Student: What is the target, and where does the binder sit?

Tutor: It is an HxlR family transcriptional regulator from Ohtaekwangia koreensis. The site spans helices, strands and a proline-containing loop. All structures and binding effects here are computed, and would need experiments to confirm them.

Student: Here is the target: MVAKKENSTNSLNNKVLTKCPMSYTIEMIGGRWKTIILYQLRNDSLRFGQLKKMLPLITEKMLAQQLKQLEIDGLVVRDAKKAIPPHVEYYLSESGKTLLPILTSMADWGQNHNPLTKEC

And the starting minibinder: SDLEDLIEMLSDMFPDMMYEEAEFVIKALKSGEMTKEHLKEFLEDMGVEDPEQEAEMIMEMIAELQ

Backbone model:
Amino acid sequence: MVAKKENSTNSLNNKVLTKCPMSYTIEMIGGRWKTIILYQLRNDSLRFGQLKKMLPLITEKMLAQQLKQLEIDGLVVRDAKKAIPPHVEYYLSESGKTLLPILTSMADWGQNHNPLTKEC
Amino acid sequence: SDLEDLIEMLSDMFPDMMYEEAEFVIKALKSGEMTKEHLKEFLEDMGVEDPEQEAEMIMEMIAELQ
Repeated sequence: MVAKKENSTNSLNNKVLTKCPMSYTIEMIGGRWKTIILYQLRNDSLRFGQLKKMLPLITEKMLAQQLKQLEIDGLVVRDAKKAIPPHVEYYLSESGKTLLPILTSMADWGQNHNPLTKEC
Repeated sequence: SDLEDLIEMLSDMFPDMMYEEAEFVIKALKSGEMTKEHLKEFLEDMGVEDPEQEAEMIMEMIAELQ
């Protein structure tokens, strides 16, 4: 089995990381903002301004970048209608919805261990 | 062109807005299909702090293209 030549050392490390199920999940939804954004979308579609208001600490540029990556990864749908006025909403894709049990468990853990949960 | 410059300006104002969406807005405003009130609503949805002021500025820029 020599059909696939290994690339540089960096390439090998990336391939190993992508095979691990936990590493794959972290690449898809890891970081500070992706899980939080996905969780905000759990009940309804939201417009960009609504998401920004719910997440005041994220910059507009970062929010747009995170939403774009979530769309590319197939977890969020950007629904842009050419109505008058234009209407753009974000919602969880069918694949993104499969994360809801995981996101809910993360939120439940946080609620049970964060003394400030009543403010979230 | 002045039209293309205005479209580019609008798309650059909002990180979430695609060039094609900005183009749609500018053209709809020029044709009269989209009013200033529609523009203000759109700007509010994009998270603009002062939608009235921004809408007024954009409408003035479009009027100068006439």

The first mutant changes binder His38 to Gln and Glu41 to Ile. Both touch target Pro85, and His38 also meets Ile84. What happens?

Tutor: It ranks about the same, so the start remains the current lead. Both replacements keep those contacts, and Gln38 adds a hydrogen bond to the target's Ile84 backbone, without evident benefit.

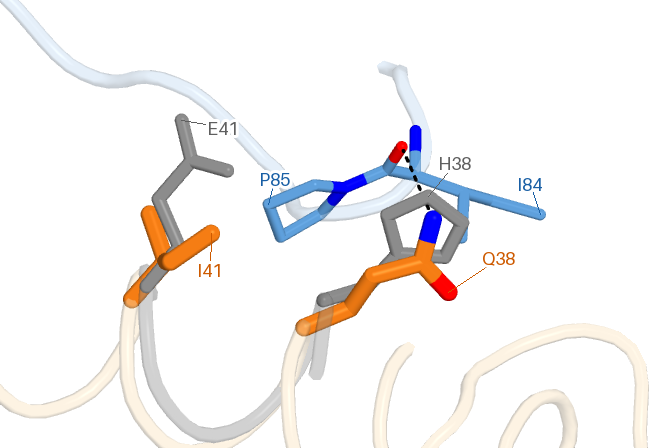
His38 to Gln and Glu41 to Ile appear beside Ile84 and Pro85, with old side chains gray, new ones orange and target residues blue. Here and below, any dashes link polar atoms that lie close in one sampled model; only those that persist from model to model count as bonds in the text.

Student: What about Glu33 to Phe and Asp45 to Tyr? Glu33 grazes target Ile84, while Asp45 has a salt bridge to target Arg47 and a backbone hydrogen bond to Gly49.

Tutor: That ranks far worse, with no reliable placement. Losing the charge pair with Arg47 is a plausible cause.

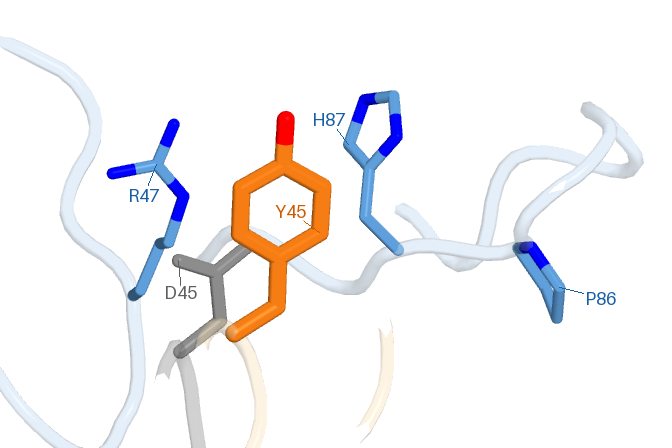
Asp45 to Tyr is shown near target Arg47.

Student: And Pro15 to Ser with Asp16 to Leu? Pro15 rests on target Glu60 and Lys61. Asp16 touches target Phe48, hydrogen-bonds to Tyr90, and holds Arg78 through its charge and backbone.

Tutor: Far lower. Ser15 only brushes target Ala64. Leu16 keeps the packing and backbone bond and reaches Ala64, but loses the polar side-chain bonds. Removing proline may also loosen this binder loop.

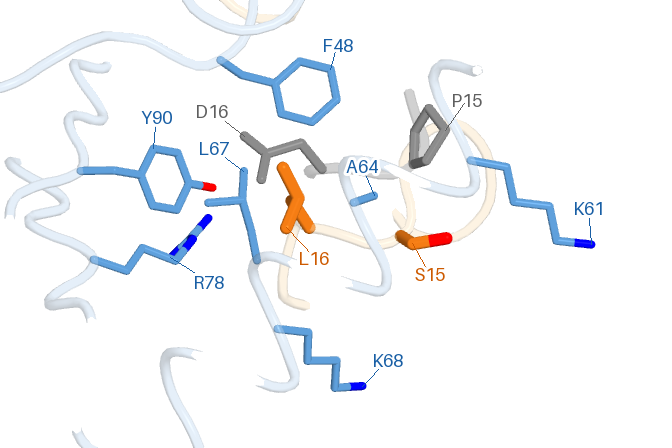
Pro15 to Ser and Asp16 to Leu appear near target Phe48, Ala64 and Arg78.

Student: Glu21 forms a salt bridge with target Arg78, and Phe24 lies against the target loop at Lys82, Ala83, Ile84 and Pro86. Suppose we change Glu21 to Gly and Phe24 to Tyr?

Tutor: The mutant ranks much worse, and its pose is uncertain. Glycine removes the charge and may destabilize the binder's second helix, though tyrosine could share the blame.

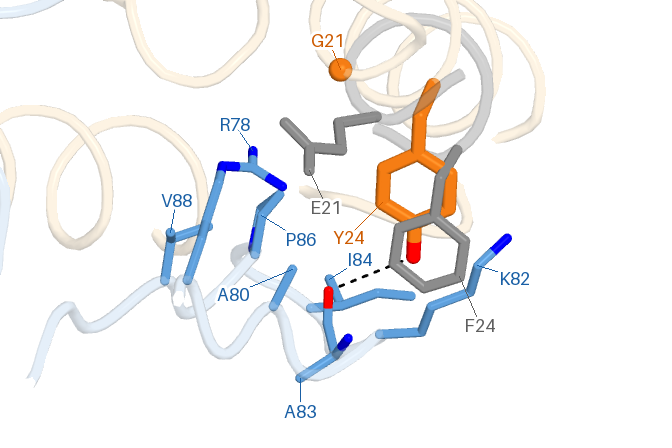
Glu21 to Gly and Phe24 to Tyr are drawn with target Arg78, Ile84 and Pro86.

Student: How about Asp16 to Gly and Met18 to Trp? Both contact target Arg78, and Asp16 also meets Phe48 and Tyr90.

Tutor: This ranks higher and becomes the current lead. Gly16 keeps only the backbone bond to Arg78, and Trp18 lies against that arginine. An aromatic ring suits a positive side chain, and glycine may ease the turn, but their effects aren't separated.

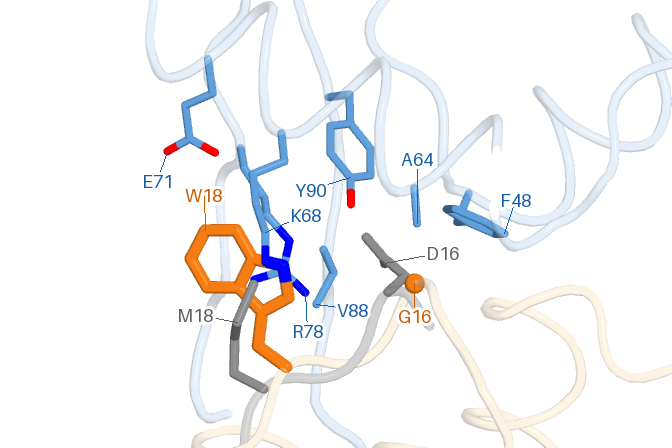
Asp16 to Gly and Met18 to Trp appear around target Arg78.

Student: Next, Glu21 to Thr and Asp45 to Glu, at the salt bridges to target Arg78 and Arg47?

Tutor: It ranks lower, despite added contacts from binder positions 16 to 18. Thr21 hydrogen-bonds to Arg78 and Glu45 touches Arg47, but both salt bridges and the bond to target Gly49 vanish, probably outweighing the gains.

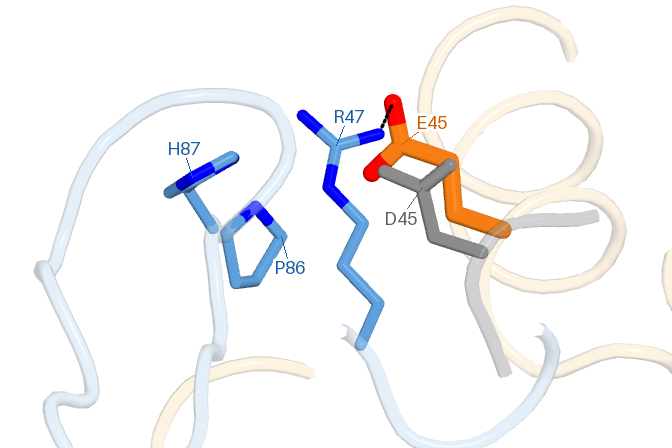
Asp45 to Glu is shown beside target Arg47.

Student: What of Gly16 to Asp with Gly47 to Ala? Gly16 bonds to target Arg78, and binder Gly47 skims target Gly49 and Glu60.

Tutor: The pair ranks worse. Asp16 regains its original contacts, and Ala47 meets target Phe48 and Lys52, so the contacts don't explain the drop.

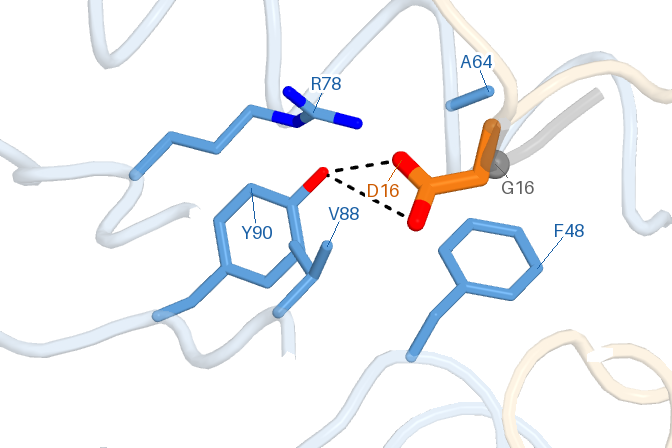
Gly16 to Asp appears with target Phe48, Arg78 and Tyr90.

Student: Phe24 covers the target loop, and Phe42 touches its Pro86. How do Phe24 to Arg and Phe42 to Leu fare?

Tutor: They rank far lower. Leu42 still reaches Pro86, but Arg24 merely grazes target Lys82. A charged side chain probably suits this largely nonpolar patch poorly.

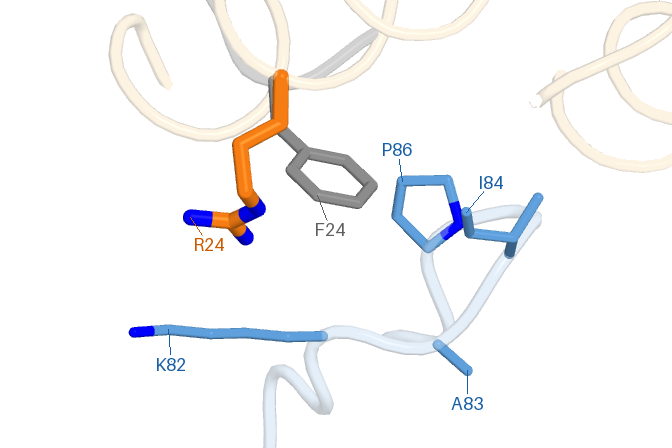
Phe24 to Arg is drawn near target Lys82, Ile84 and Pro86.

Student: And Pro15 to Tyr with Trp18 to Asp? Pro15 sits on target Glu60 and Lys61, Trp18 on Arg78.

Tutor: That ranks worse, although Tyr15 keeps both neighbors and Asp18 forms a salt bridge with Arg78. Proline's rigidity or tryptophan's broad face may be worth more than that charge pair.

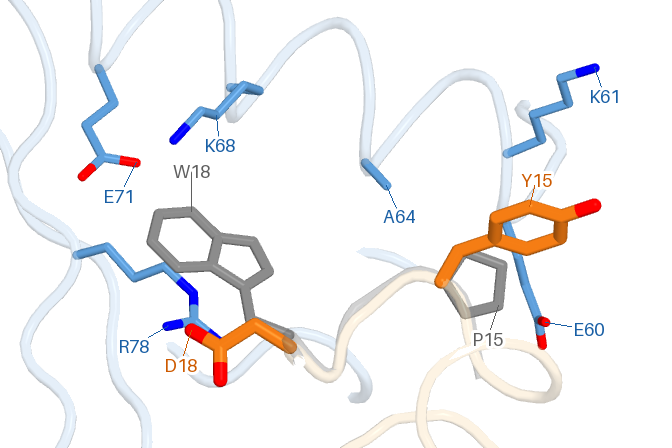
Pro15 to Tyr and Trp18 to Asp appear with target Glu60, Lys61 and Arg78.

Student: Glu33 lightly touches target Ile84, while His38 meets Ile84 and Pro85. What about Glu33 to Ile and His38 to Lys?

Tutor: The mutant ranks lower. Ile33 settles against Ile84, but Lys38 loses it. Binder Phe24 also loses target Lys82, and binder Met34 loses Pro86, suggesting a disturbed fit around the loop.

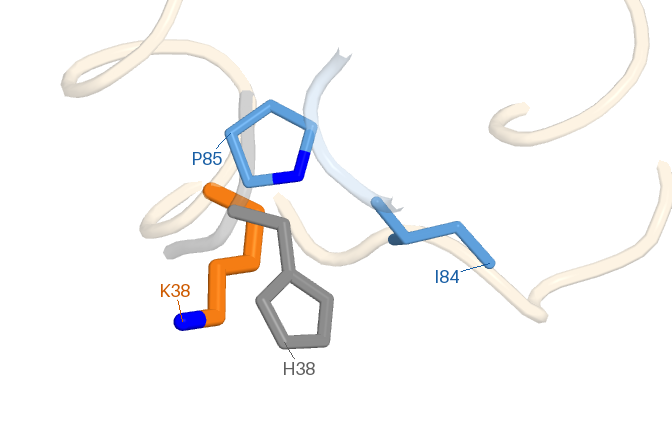
His38 to Lys is shown beside target Ile84 and Pro85.

Student: Then Gly16 to Phe and Phe24 to Met, where the binder meets target Arg78 and the loop, respectively?

Tutor: Far worse. Phe16 keeps the backbone bond and adds target Phe48, but Met24 misses Ala83 and Ile84. Binder Asp45 also loses its salt bridge and backbone bond, so the binder may have shifted.

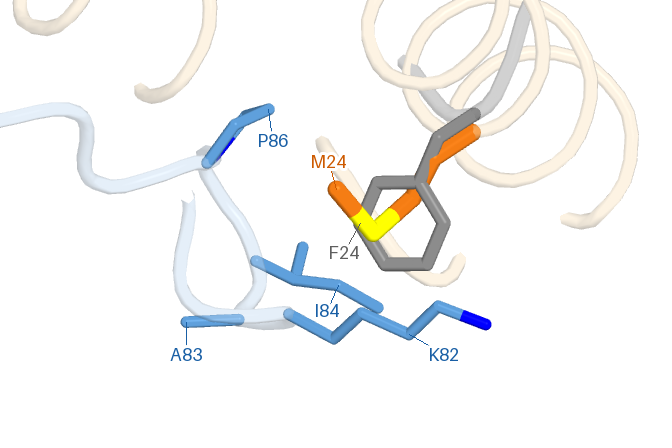
Phe24 to Met appears with target Lys82, Ala83, Ile84 and Pro86.

Student: How about Asp45 to Glu and Gly47 to Leu? Asp45 bonds to target Arg47 and Gly49, while binder Gly47 brushes Gly49 and Glu60.

Tutor: It ranks much lower. Glu45 keeps the salt bridge but loses the backbone bond, and Leu47 presses against target Gly49 and Lys52. Charge alone seems insufficient, and either larger side chain could upset the spacing.

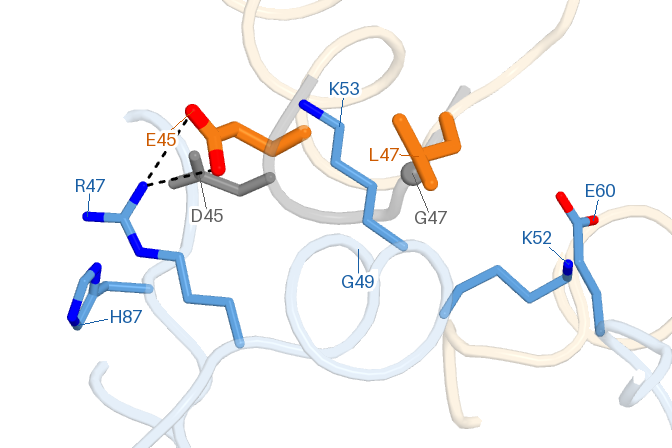
Asp45 to Glu and Gly47 to Leu are drawn with target Arg47, Gly49 and Lys52.

Student: Phe24 spans the target loop, and Ala28 just reaches its Ile84. What do Phe24 to Arg and Ala28 to Met do?

Tutor: They rank worse. Arg24 has no lasting contact, while Met28 covers target Ile84 and Pro86, perhaps partly replacing the lost ring.

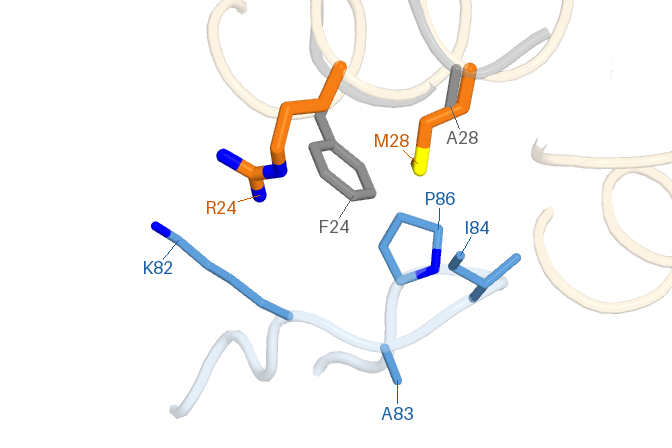
Phe24 to Arg and Ala28 to Met appear near target Ile84 and Pro86.

Student: And Glu21 to Trp with Met34 to Val? Glu21 pairs with target Arg78, and Met34 lies along Ile84, Pro85 and Pro86.

Tutor: This one ranks far lower and has no dependable pose. Losing the acid, shortening the methionine, or both could be responsible.

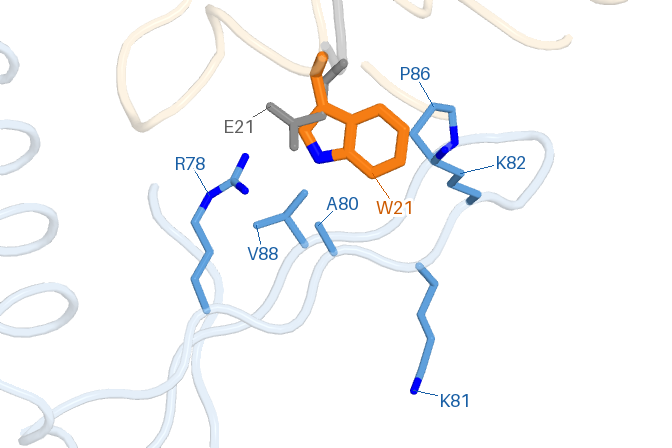
Glu21 to Trp is shown near target Arg78 and Val88.

Student: What about Met34 to Val with Phe42 to Val? Both touch target Pro86, and Met34 also meets Ile84 and Pro85.

Tutor: Again far worse. Val42 retains Pro86, but Val34 hardly reaches the loop. Valine is probably too short at position 34.

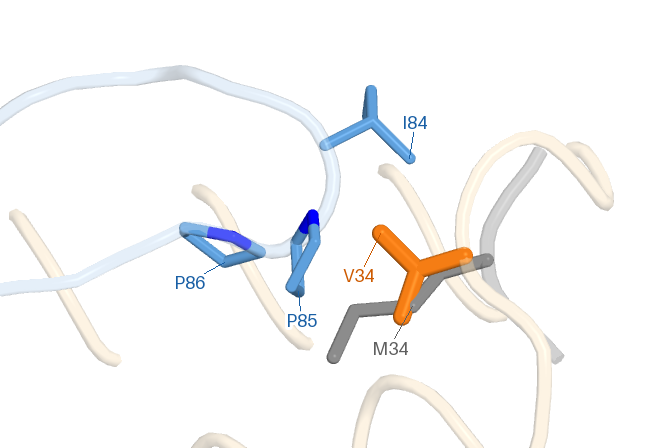
Met34 to Val appears with target Ile84, Pro85 and Pro86.

Student: Pro15 contacts target Glu60 and Lys61, and His38 contacts Ile84 and Pro85. Suppose we change Pro15 to His and His38 to Tyr?

Tutor: It ranks lower. Both keep the same partners, so the contacts offer no explanation, though proline's hold on the backbone shape may matter.

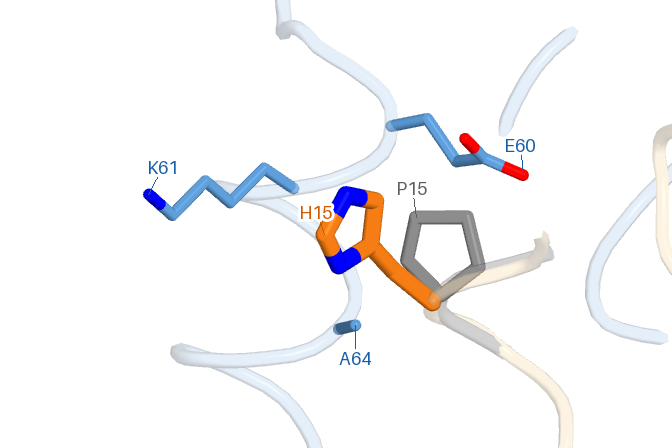
Pro15 to His is drawn beside target Glu60 and Lys61.

Student: How do Glu21 to Arg and Asp45 to Glu fare, replacing the partners of target Arg78 and Arg47?

Tutor: They rank much worse, and no trustworthy pose emerges. Arg21 would bring positive charge near Arg78, which likely repels it.

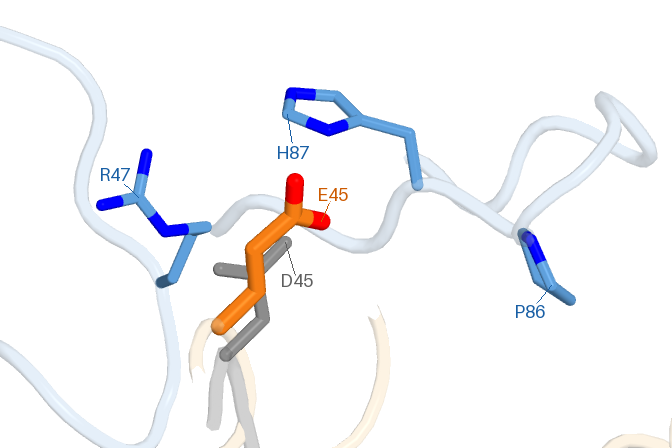
Asp45 to Glu appears near target Arg47, with the mutant overlaid on the current lead's pose.

Student: And Ala28 to His with Glu41 to Ile? Ala28 grazes target Ile84, and Glu41 rests on Pro85.

Tutor: That ranks better and becomes the current lead. His28 still only grazes Ile84, and Ile41 stays on Pro85. Isoleucine may suit the nonpolar proline ring, but it brought no gain alongside Gln38, so neither mutation earns sole credit.

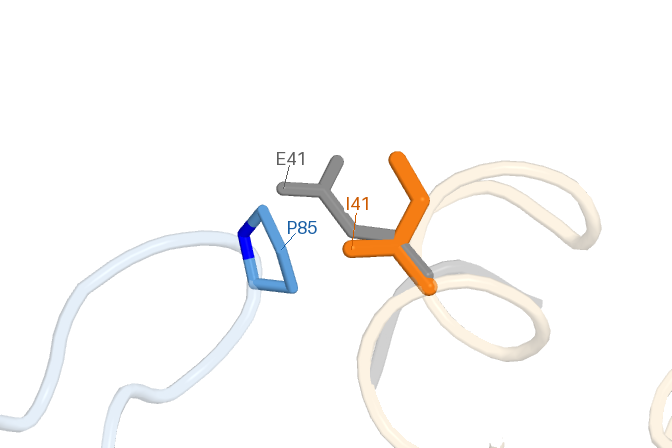
Glu41 to Ile is shown beside target Pro85.

Student: Which design is best overall?

Tutor: The one carrying Asp16 to Gly, Met18 to Trp, Ala28 to His and Glu41 to Ile. It ranks far higher than the start, with a confidently predicted interface.

Its sequence is: SDLEDLIEMLSDMFPGMWYEEAEFVIKHLKSGEMTKEHLKIFLEDMGVEDPEQEAEMIMEMIAELQ

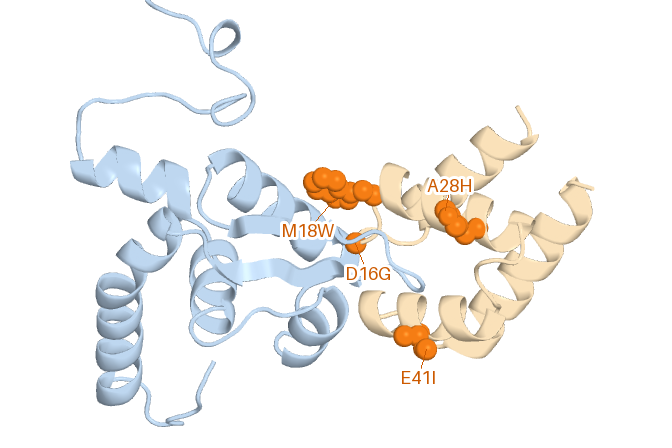
The final complex shows the target in pale blue and the binder in pale orange, with side chains that differ from the start as orange spheres.

Student: So what does this target want from a binder?

Tutor: The predictions favor a mostly nonpolar cradle for the target's Ile84, Pro85 and Pro86, built from binder Phe24, Val25, Met34, His38, Ile41 and Phe42. They also favor acids facing the target's arginines: Glu21 for Arg78, and the short Asp45 for Arg47, with its backbone bonded to target Gly49. In the binder's loop, they prefer Pro15 with Gly16 and Trp18.

Since the mutations come in pairs, individual blame is tentative. Still, the predictions argue against replacing Pro15 or Phe24, shortening Met34, removing the negative charge at 21, or enlarging Asp45, even when new contacts appear elsewhere.